# Varying an antibody Fv against CpcD

The target, CpcD from Cyanobacteriota: MTHTYTPDSYRPYIIVASFPGQLPRAICRLYNQIDADDQVRFLQRQVGQGSFFVVFDPPQVLSEQK

The starting antibody Fv: VH: EVQLVQSGAEVKKPGASVKVSCKASGYTSNILFLHWVRQAPGQGLEWIGGIFLPPGTPKYRQKFQGRVTMTADTSTSTVYMELSSLRSEDTAVYYCARGGFYDSSGNLLHYLDVWGQGTLVTVSS VL: DVQVTQSPSSLSASVGDRVTITCRSSQSLLNSLGKNDLSWYLHKPGKAPQLLIYEGSNRASGVPDRFSGSGSGTDFTLTISSLQPEDFATYYCMQMYDSPSTFGQGTKVEIK

A model of the two together, with the target as the first chain:
């Protein structure tokens, strides 16, 4: 048996916003790393202060399968 | 189902300031940016700037830098644009618009799909 | 800054005519996902602008199928396949690929 994820249920990439004097804030979770990287580039171009970055936070590894 | 409602028309003298409000209602939790756009009589649409929400971090077109201030009050879901040192060429209809938001799939959409009704600002001596 | 330029600045047409408006960008608007960051708006006096087309070719919700967008990279076209009385308006393209975001100068579509 194989375990598979679909784009709707598997979103390990978190876009995080960080502004001076504030705790980092997760703003969205995504399936596709290229999409997440592109969104970070867009956000950085459009926002004059702060920073945006991607964090990889995958779901817990499943138990052994036979 | 997002709606943007702006404050009413203003008449100002040259050298004064104007502060226009834009209140968001409906499903607003996915909005990341509100933008301000104006149209002077006989002219095209002109982007003034946008504000990232939260925390309320603005970015302005260079020609307005130093004269425009955009702020947000997250407790009332309201964004403000203040334009100072008004000149007759600032006479225009000012619009707020939603221009950065996430859909249910996590796609970041960056086009102006919801607009406020517009606020006429008239600068006359 | 990224500039977008429309052609023509104005045109006269009759109900039922096919109308085409072009928008040319000073640099490519195609992002790394293969999507074009260009949108088209309709604007009538006394009303807020209305989104017609996003990402170069996608019709916004509620926009009639006589409106279509095409093109990629630097060259884009808005087509109205059969002009209706309510379509006499000014049309704008806009890029949000880079900051500052910019509009074309507008194309006024007038009744002949």
């Amino acid at each position: 048996m194989t375990h598979t994820y679909t784009p709707d249920s598997y979103r390990p990439y978190i876009i995080v916003a960080s502004f001076p004097g504030q705790l980092p804030r997760a703003i969205c979770r995504l399936y596709n790393q290229i999409d997440a990287d592109d969104q970070v580039r867009f956000l950085q171009r459009q926002v004059g202060q702060g920073s945006f970055f991607v964090v990889f936070d995958p779901p817990q590894v499943l138990s052994e399968q036979k | 189902e997002v709606q943007l409602v702006q404050s009413g028309a203003e008449v100002k003298k040259p050298g004064a300031s104007v502060k226009v409000s834009c209140k968001a209602s409906g499903y607003t939790s996915n909005i990341l940016f509100l933008h301000w756009v104006r149209q002077a009589p006989g002219q095209g649409l002109e982007w003034i700037g946008g504000i990232f929400l939260p925390p309320g971090t603005p970015k302005y077109r260079q020609k307005f830098q130093g004269r425009v201030t955009m702020t947000a009050d997250t407790s009332t879901s309201t964004v403000y644009m203040e334009l100072s040192s008004l000149r007759s060429e600032d006479t225009a209809v000012y619009y707020c618009a939603r221009g950065g938001f996430y859909d249910s799939s996590g796609n970041l959409l960056h086009y102006l799909d919801v607009w406020g009704q517009g606020t006429l600002v008239t600068v006359s001596s | 800054d990224v500039q977008v330029t429309q052609s023509p600045s104005s045109l006269s047409a009759s109900v039922g005519d096919r109308v085409t408006i072009t928008c040319r960008s000073s640099q490519s608007l195609l992002n790394s996902l293969g999507k074009n960051d260009l949108s088209w708006y309709l604007h009538k006096p006394g009303k807020a602008p209305q989104l017609l087309i996003y990402e170069g070719s996608n019709r916004a919700s509620g926009v009639p199928d006589r409106f279509s967008g095409s093109g990629s990279g630097t060259d884009f076209t808005l087509t109205i396949s059969s002009l209706q009385p309510e379509d006499f308006a000014t049309y704008y393209c806009m890029q949000m690929y880079d900051s500052p975001s910019t509009f074309g100068q507008g194309t006024k579509v007038e009744i002949k």

The site includes a target helix bearing charged D38 and R45, polar Q39 and Q46, and hydrophobic F42, L43 and V47. Nearby strands and loops contribute F19, R25 and C28.

Binder residues are marked VH or VL, and unmarked residues belong to the target. Numbering is sequential along each chain. Each variant is compared with the baseline, the best design so far. All structures and outcomes here come from computer prediction, not from experiment.

## 1. VH L108->Y

VH L108 in CDR-H3 rests against Q39, F42 and L43. What happens with tyrosine there?

Predicted binding is reduced. The variant has no reliable pose, but a larger, hydroxyl-bearing ring may fit this partly hydrophobic surface poorly.

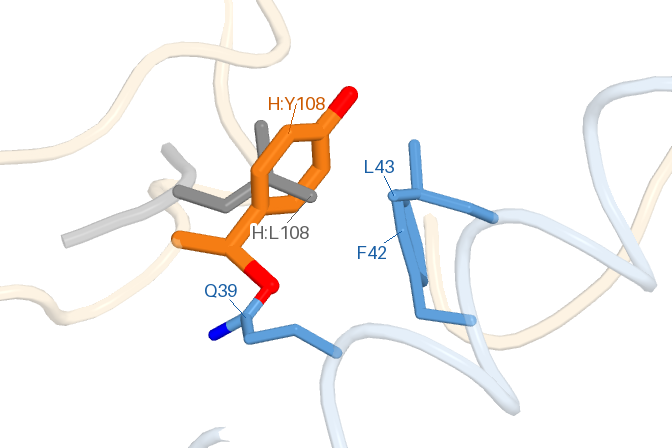
VH L108->Y beside Q39, F42 and L43, with the old side chain gray, the new one orange and target residues blue. These views use one predicted model apiece and draw its polar contacts as dashes; a bond that most other predictions lack is treated as absent in the text.

## 2. VH L108->H

How does histidine fare in place of the same leucine, against Q39, F42 and L43?

It too reduces predicted binding, and its placement is uncertain. Both results suggest that the spot prefers an aliphatic side chain to a ring with polar atoms.

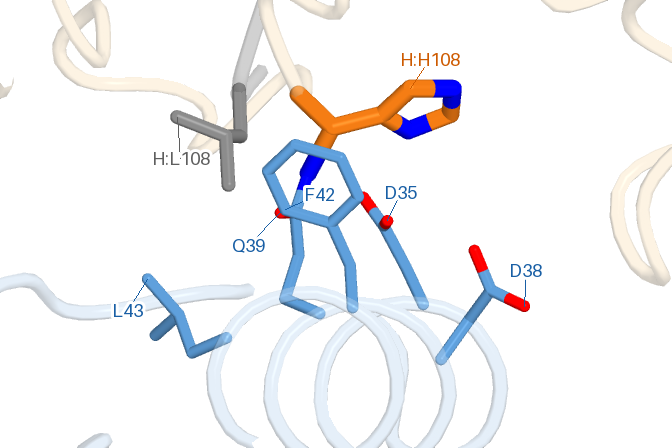
VH L108->H with D35, D38, Q39, F42 and L43.

## 3. VH F33->R

VH F33 in CDR-H1 covers L43, Q46 and V47. What does arginine do here?

Predicted binding is reduced. The new contacts cannot be trusted, though putting a charge against leucine and valine is probably costly.

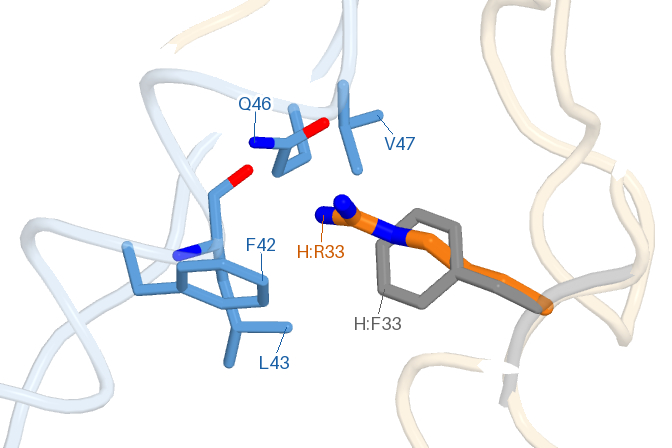
VH F33->R, overlaid on the baseline pose, with F42, L43, Q46 and V47.

## 4. VH F33->S

What if serine replaces that ring beside L43, Q46 and V47?

Again predicted binding is reduced, with no dependable pose. Small serine and long arginine both lack the broad nonpolar face that this patch seems to need.

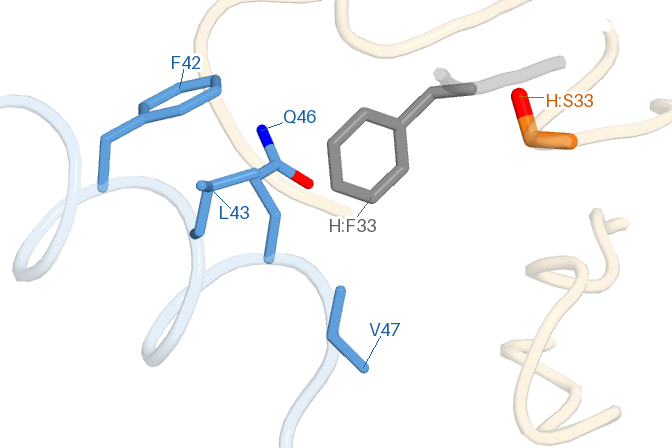
VH F33->S with F42, L43, Q46 and V47.

## 5. VL D98->S

VL D98 in CDR-L3 forms a salt bridge with R45. How does neutral serine compare?

Predicted binding is reduced, so the starting design remains the baseline. Losing the charge pair is a plausible cause, although the pose is too uncertain to confirm it.

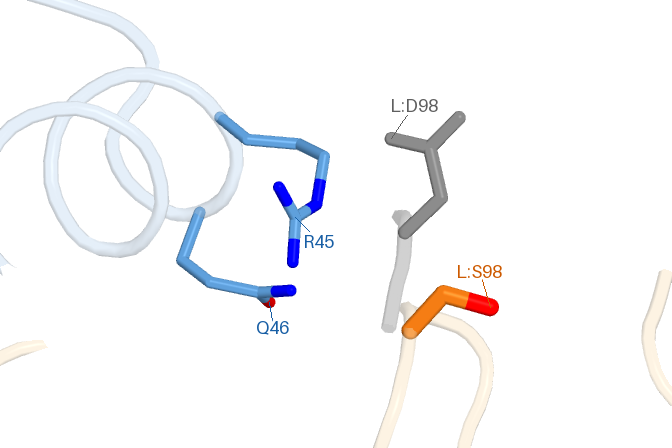
VL D98->S near R45 and Q46.

## 6. VH P55->F and VL L33->I

VH P55 in CDR-H2 touches F19 and Q22, while VL L33 in CDR-L1 meets I34, D35 and D38. What follows from replacing them with phenylalanine and isoleucine?

Predicted binding is greatly improved, and both replacements enter the baseline. VH F55 keeps proline's partners and adds A17 and R25, while VL I33 touches the same residues as leucine did. VH L32 and VH P54 gain contact with I27, although the latter stops packing against R25, and VL S32 adds a backbone hydrogen bond to D38. The ring's wider coverage is an appealing explanation, but neither replacement is tested alone.

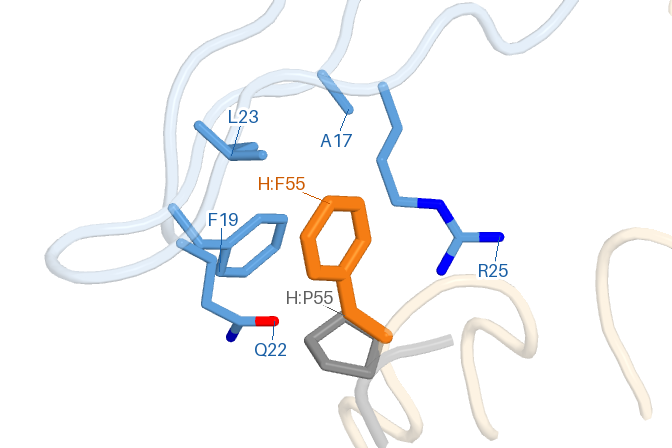
VH P55->F among A17, F19, Q22, L23 and R25.

## 7. VH S105->E

VH S105 in CDR-H3 only grazes D8, R11 and L30. Does glutamate make a difference?

Predicted binding is essentially unchanged, and serine stays. Glutamate brushes R11 without forming a salt bridge, which may be why the charge adds little. Nearby, VH Y102 gains packing against Q39.

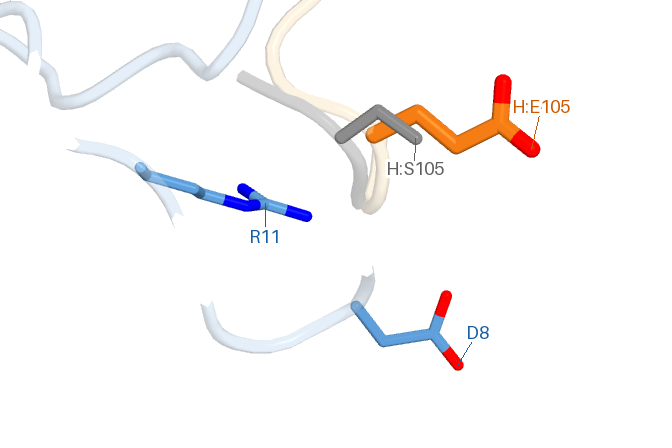
VH S105->E near D8 and R11.

## 8. VH F52->N and VH L108->Y

VH F52 in CDR-H2 nestles against F19, V47 and the target's own F52, and VH L108 meets Q39, F42 and L43. How do asparagine and tyrosine perform together?

They sharply reduce predicted binding and leave no reliable pose. The tyrosine is already unfavorable in variant 1, and removing a ring from a hydrophobic cluster may add to the cost.

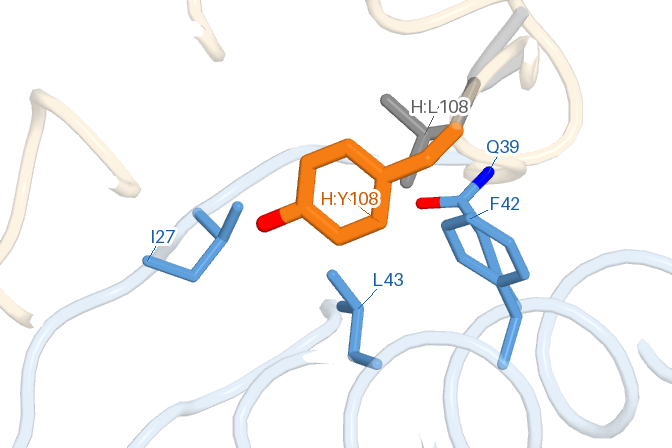
VH L108->Y, overlaid on the baseline pose, with I27, Q39, F42 and L43.

## 9. VH S104->T

VH S104 in CDR-H3 hydrogen-bonds to R11 through its backbone. What does threonine's extra methyl group do?

It leaves predicted binding about the same and is not kept. The bond persists, as expected of one that does not use the side chain.

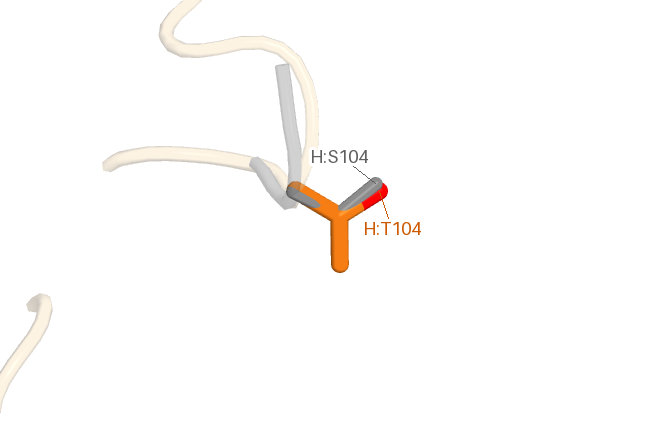
VH S104->T, with no target residue close enough to draw.

## 10. VL S101->T

VL S101 in CDR-L3 makes only glancing contact with Q46. What does threonine do here?

Predicted binding is improved, and VL T101 joins the baseline. It still hardly reaches Q46, so its own contacts do not explain the gain. VL M96 now packs against F42 and VH Y102 against Q39, suggesting an indirect effect on how the loops sit.

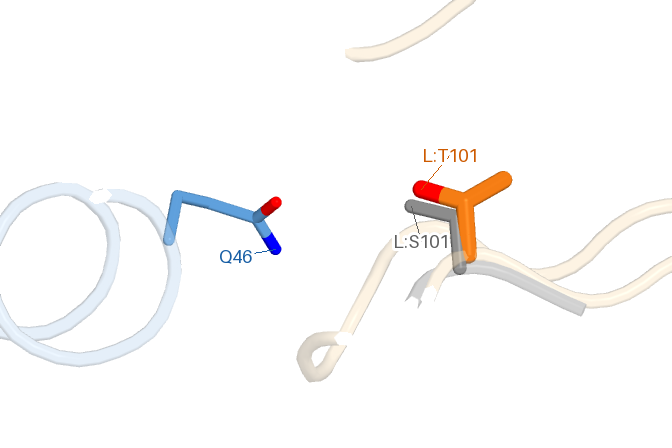
VL S101->T beside Q46.

## 11. VH H110->R

VH H110 in CDR-H3 leans on F42. How does the longer, positively charged arginine compare?

It improves predicted binding and is carried forward. VH R110 retains the F42 contact and forms a salt bridge with D38, which probably outweighs any repulsion from nearby R45.

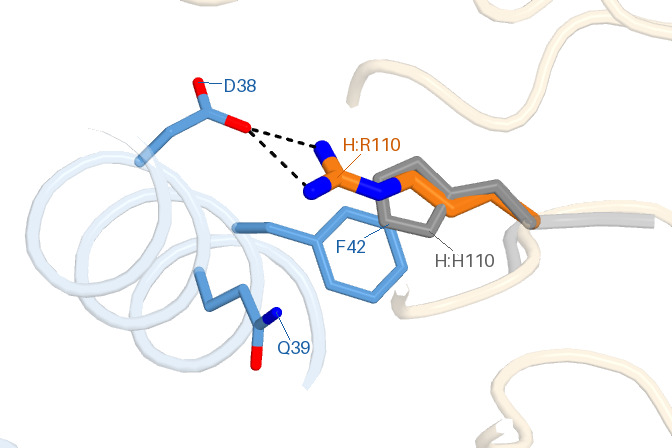
VH H110->R with D38, Q39 and F42.

## 12. VL N31->D

VL N31 in CDR-L1 lies against D38. What happens when its amide becomes an acid?

Predicted binding holds steady, and asparagine stays. VL D31 still touches D38 despite their like charges, while VL I33 loses its contact there. Aspartate's similar shape may explain the tolerance.

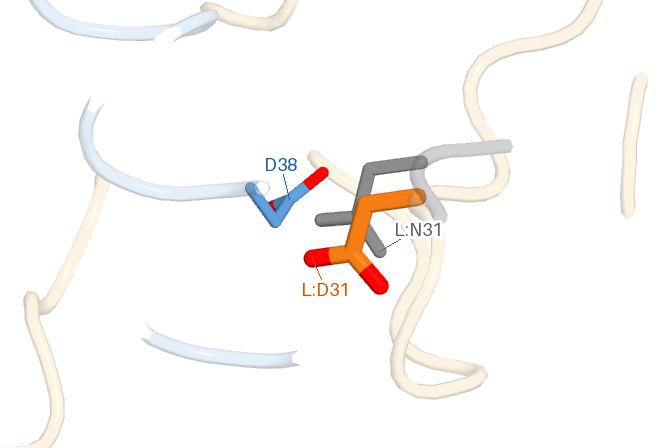
VL N31->D beside D38.

## 13. VL Y97->Q

VL Y97 in CDR-L3 packs against R45 and hydrogen-bonds to it through the backbone. What is the effect of glutamine?

Predicted binding is about unchanged, so the baseline stands. The packing goes, as does the contact of VL I33 with D38, but the backbone bond survives and may matter more than the ring.

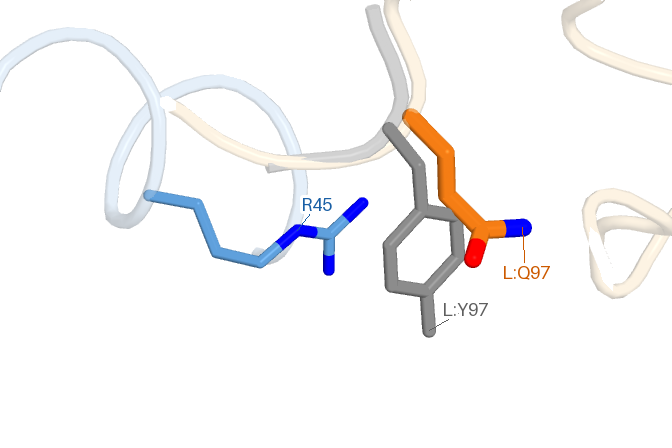
VL Y97->Q beside R45.

## 14. VH R110->H and VL D98->E

VH R110 pairs with D38 and touches F42, while VL D98 now only skims R45 and Q46. What comes of restoring histidine and lengthening the acid?

Predicted binding is reduced. VH H110 keeps F42 but loses the salt bridge, and VL E98 packs against R45. VH T57 also leaves V47, and VH K59 loses its hydrogen bond to the R45 backbone. Variant 11 points to the missing arginine as a likely cause, leaving glutamate's share unknown.

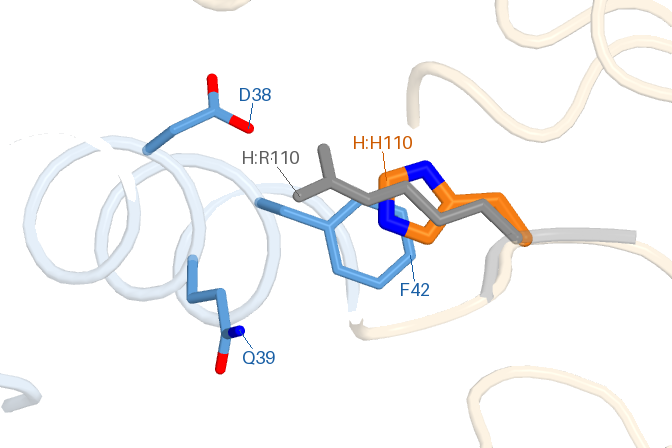
VH R110->H with D38, Q39 and F42.

## 15. VH G106->N and VL S32->R

The backbone of VH G106 in CDR-H3 hydrogen-bonds to Q39, and VL S32 in CDR-L1 bonds to D38 and R41. How do two larger side chains fare?

Predicted binding is little changed, and neither is kept. VH N106 adds contact with C28 and a hydrogen bond to the R29 backbone. VL R32 keeps the backbone bond to D38 but loses serine's side-chain bonds. Among other shifts, VL D37 forms a salt bridge with R41. Gains and losses may cancel.

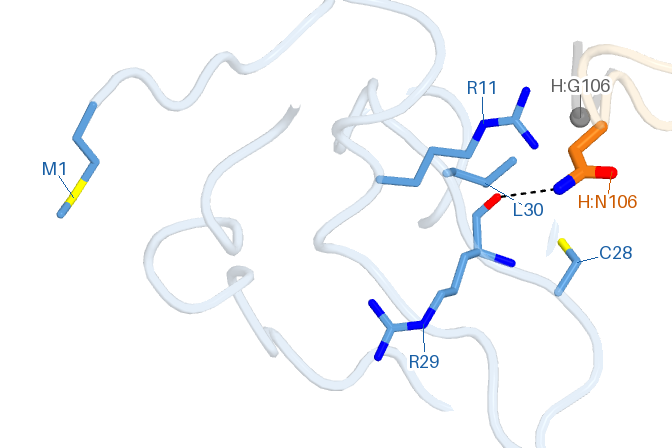
VH G106->N with M1, R11, C28, R29 and L30.

## 16. VH S105->D

VH S105 lies just within reach of R11. Does aspartate change anything?

Predicted binding stays level, and serine is retained. Like glutamate, aspartate merely grazes R11, suggesting that this position is peripheral.

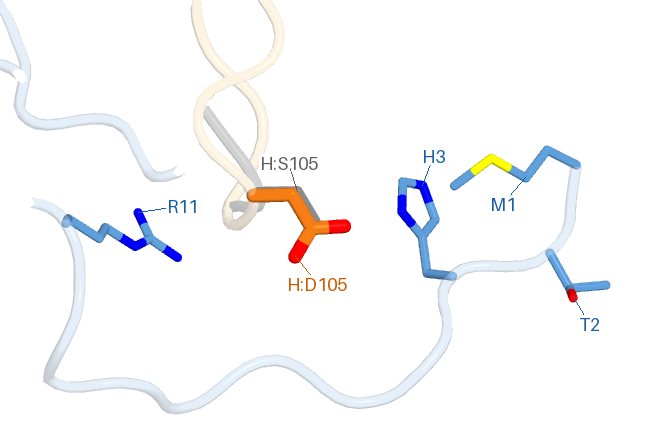
VH S105->D near M1, T2, H3 and R11.

## 17. VH R110->Y and VL S32->I

VH R110 contacts F42 and pairs with D38, while VL S32 hydrogen-bonds to D38 and R41. What do tyrosine and isoleucine do in their places?

Predicted binding is strongly reduced. VH Y110 keeps F42 but trades the salt bridge for a hydrogen bond. VL I32 lies against the target's I34, D37 and D38 without serine's bonds. New polar contacts elsewhere, including VL N31 with D38 and VL D37 with R41, apparently cannot compensate. Either replacement or both could be responsible.

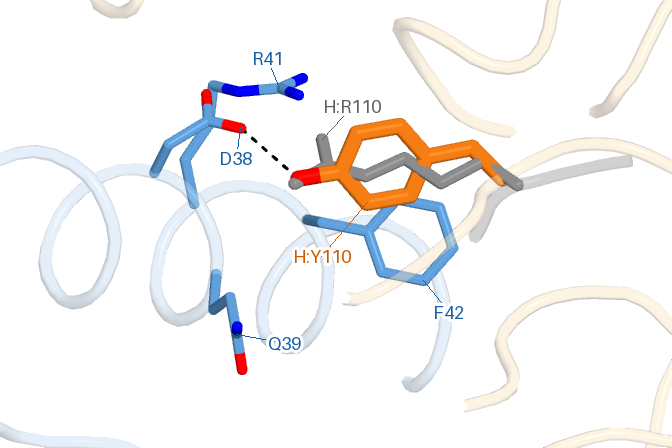
VH R110->Y with D38, Q39, R41 and F42.

## 18. VH S105->Y and VH L108->Y

VH S105 brushes R11, and VH L108 now rests on Q39 and F42. What if both become tyrosine?

The result is a large reduction in predicted binding. Each tyrosine keeps its predecessor's partners, but VH G106 loses its bond to Q39, VH Y102 trades I27 for L30, and VL Y97 stops packing against R45. Extra bulk may displace CDR-H3. Variant 1 casts suspicion on VH Y108, though VH Y105 could contribute.

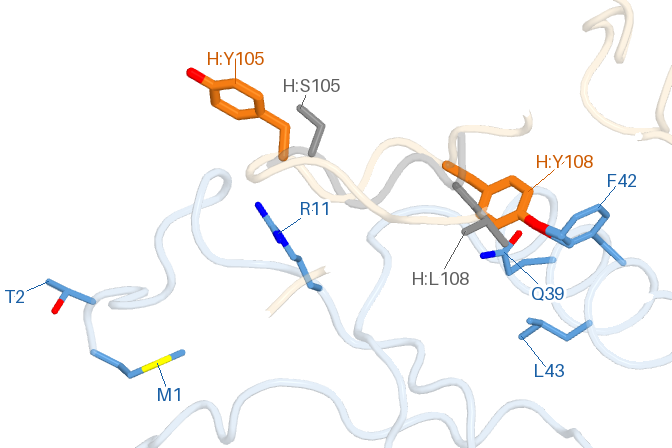
VH S105->Y and VH L108->Y with M1, T2, R11, Q39, F42 and L43.

## The best design and what the predictions favor

The best design is variant 11: VH: EVQLVQSGAEVKKPGASVKVSCKASGYTSNILFLHWVRQAPGQGLEWIGGIFLPFGTPKYRQKFQGRVTMTADTSTSTVYMELSSLRSEDTAVYYCARGGFYDSSGNLLRYLDVWGQGTLVTVSS VL: DVQVTQSPSSLSASVGDRVTITCRSSQSLLNSIGKNDLSWYLHKPGKAPQLLIYEGSNRASGVPDRFSGSGSGTDFTLTISSLQPEDFATYYCMQMYDSPTTFGQGTKVEIK

It carries VH P55->F, VH H110->R, VL L33->I and VL S101->T. Its interface is modelled with confidence, and predicted binding is greatly improved over the start.

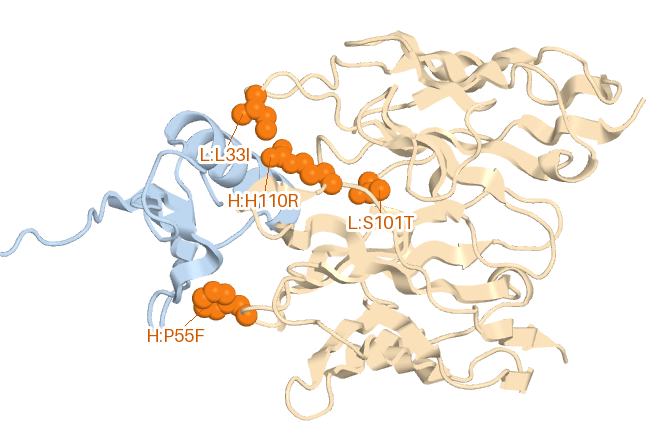
The final complex, with the target pale blue, the binder pale orange and side chains that differ from the start as orange spheres.

The predictions favor nonpolar cover for the target helix: phenylalanine at VH 33 over L43 and V47, and leucine at VH 108 against F42. Aromatic rings at VH 52 and VH 55 appear to suit the surface around F19, although that evidence comes from paired replacements.

At the helix's charged residues, they favor arginine at VH 110 for D38 and, less certainly, a small hydrogen-bonding residue at VL 32. Aspartate is preferred to serine at VL 98 near R45, at least in the starting design. Threonine at VL 101 seems to help indirectly.

The single replacements tried at VH 104, VH 105, VL 31 and VL 97 make little predicted difference. The changes to avoid are tyrosine or histidine at VH 108, charged or small polar residues at VH 33, and giving up the salt bridge to D38.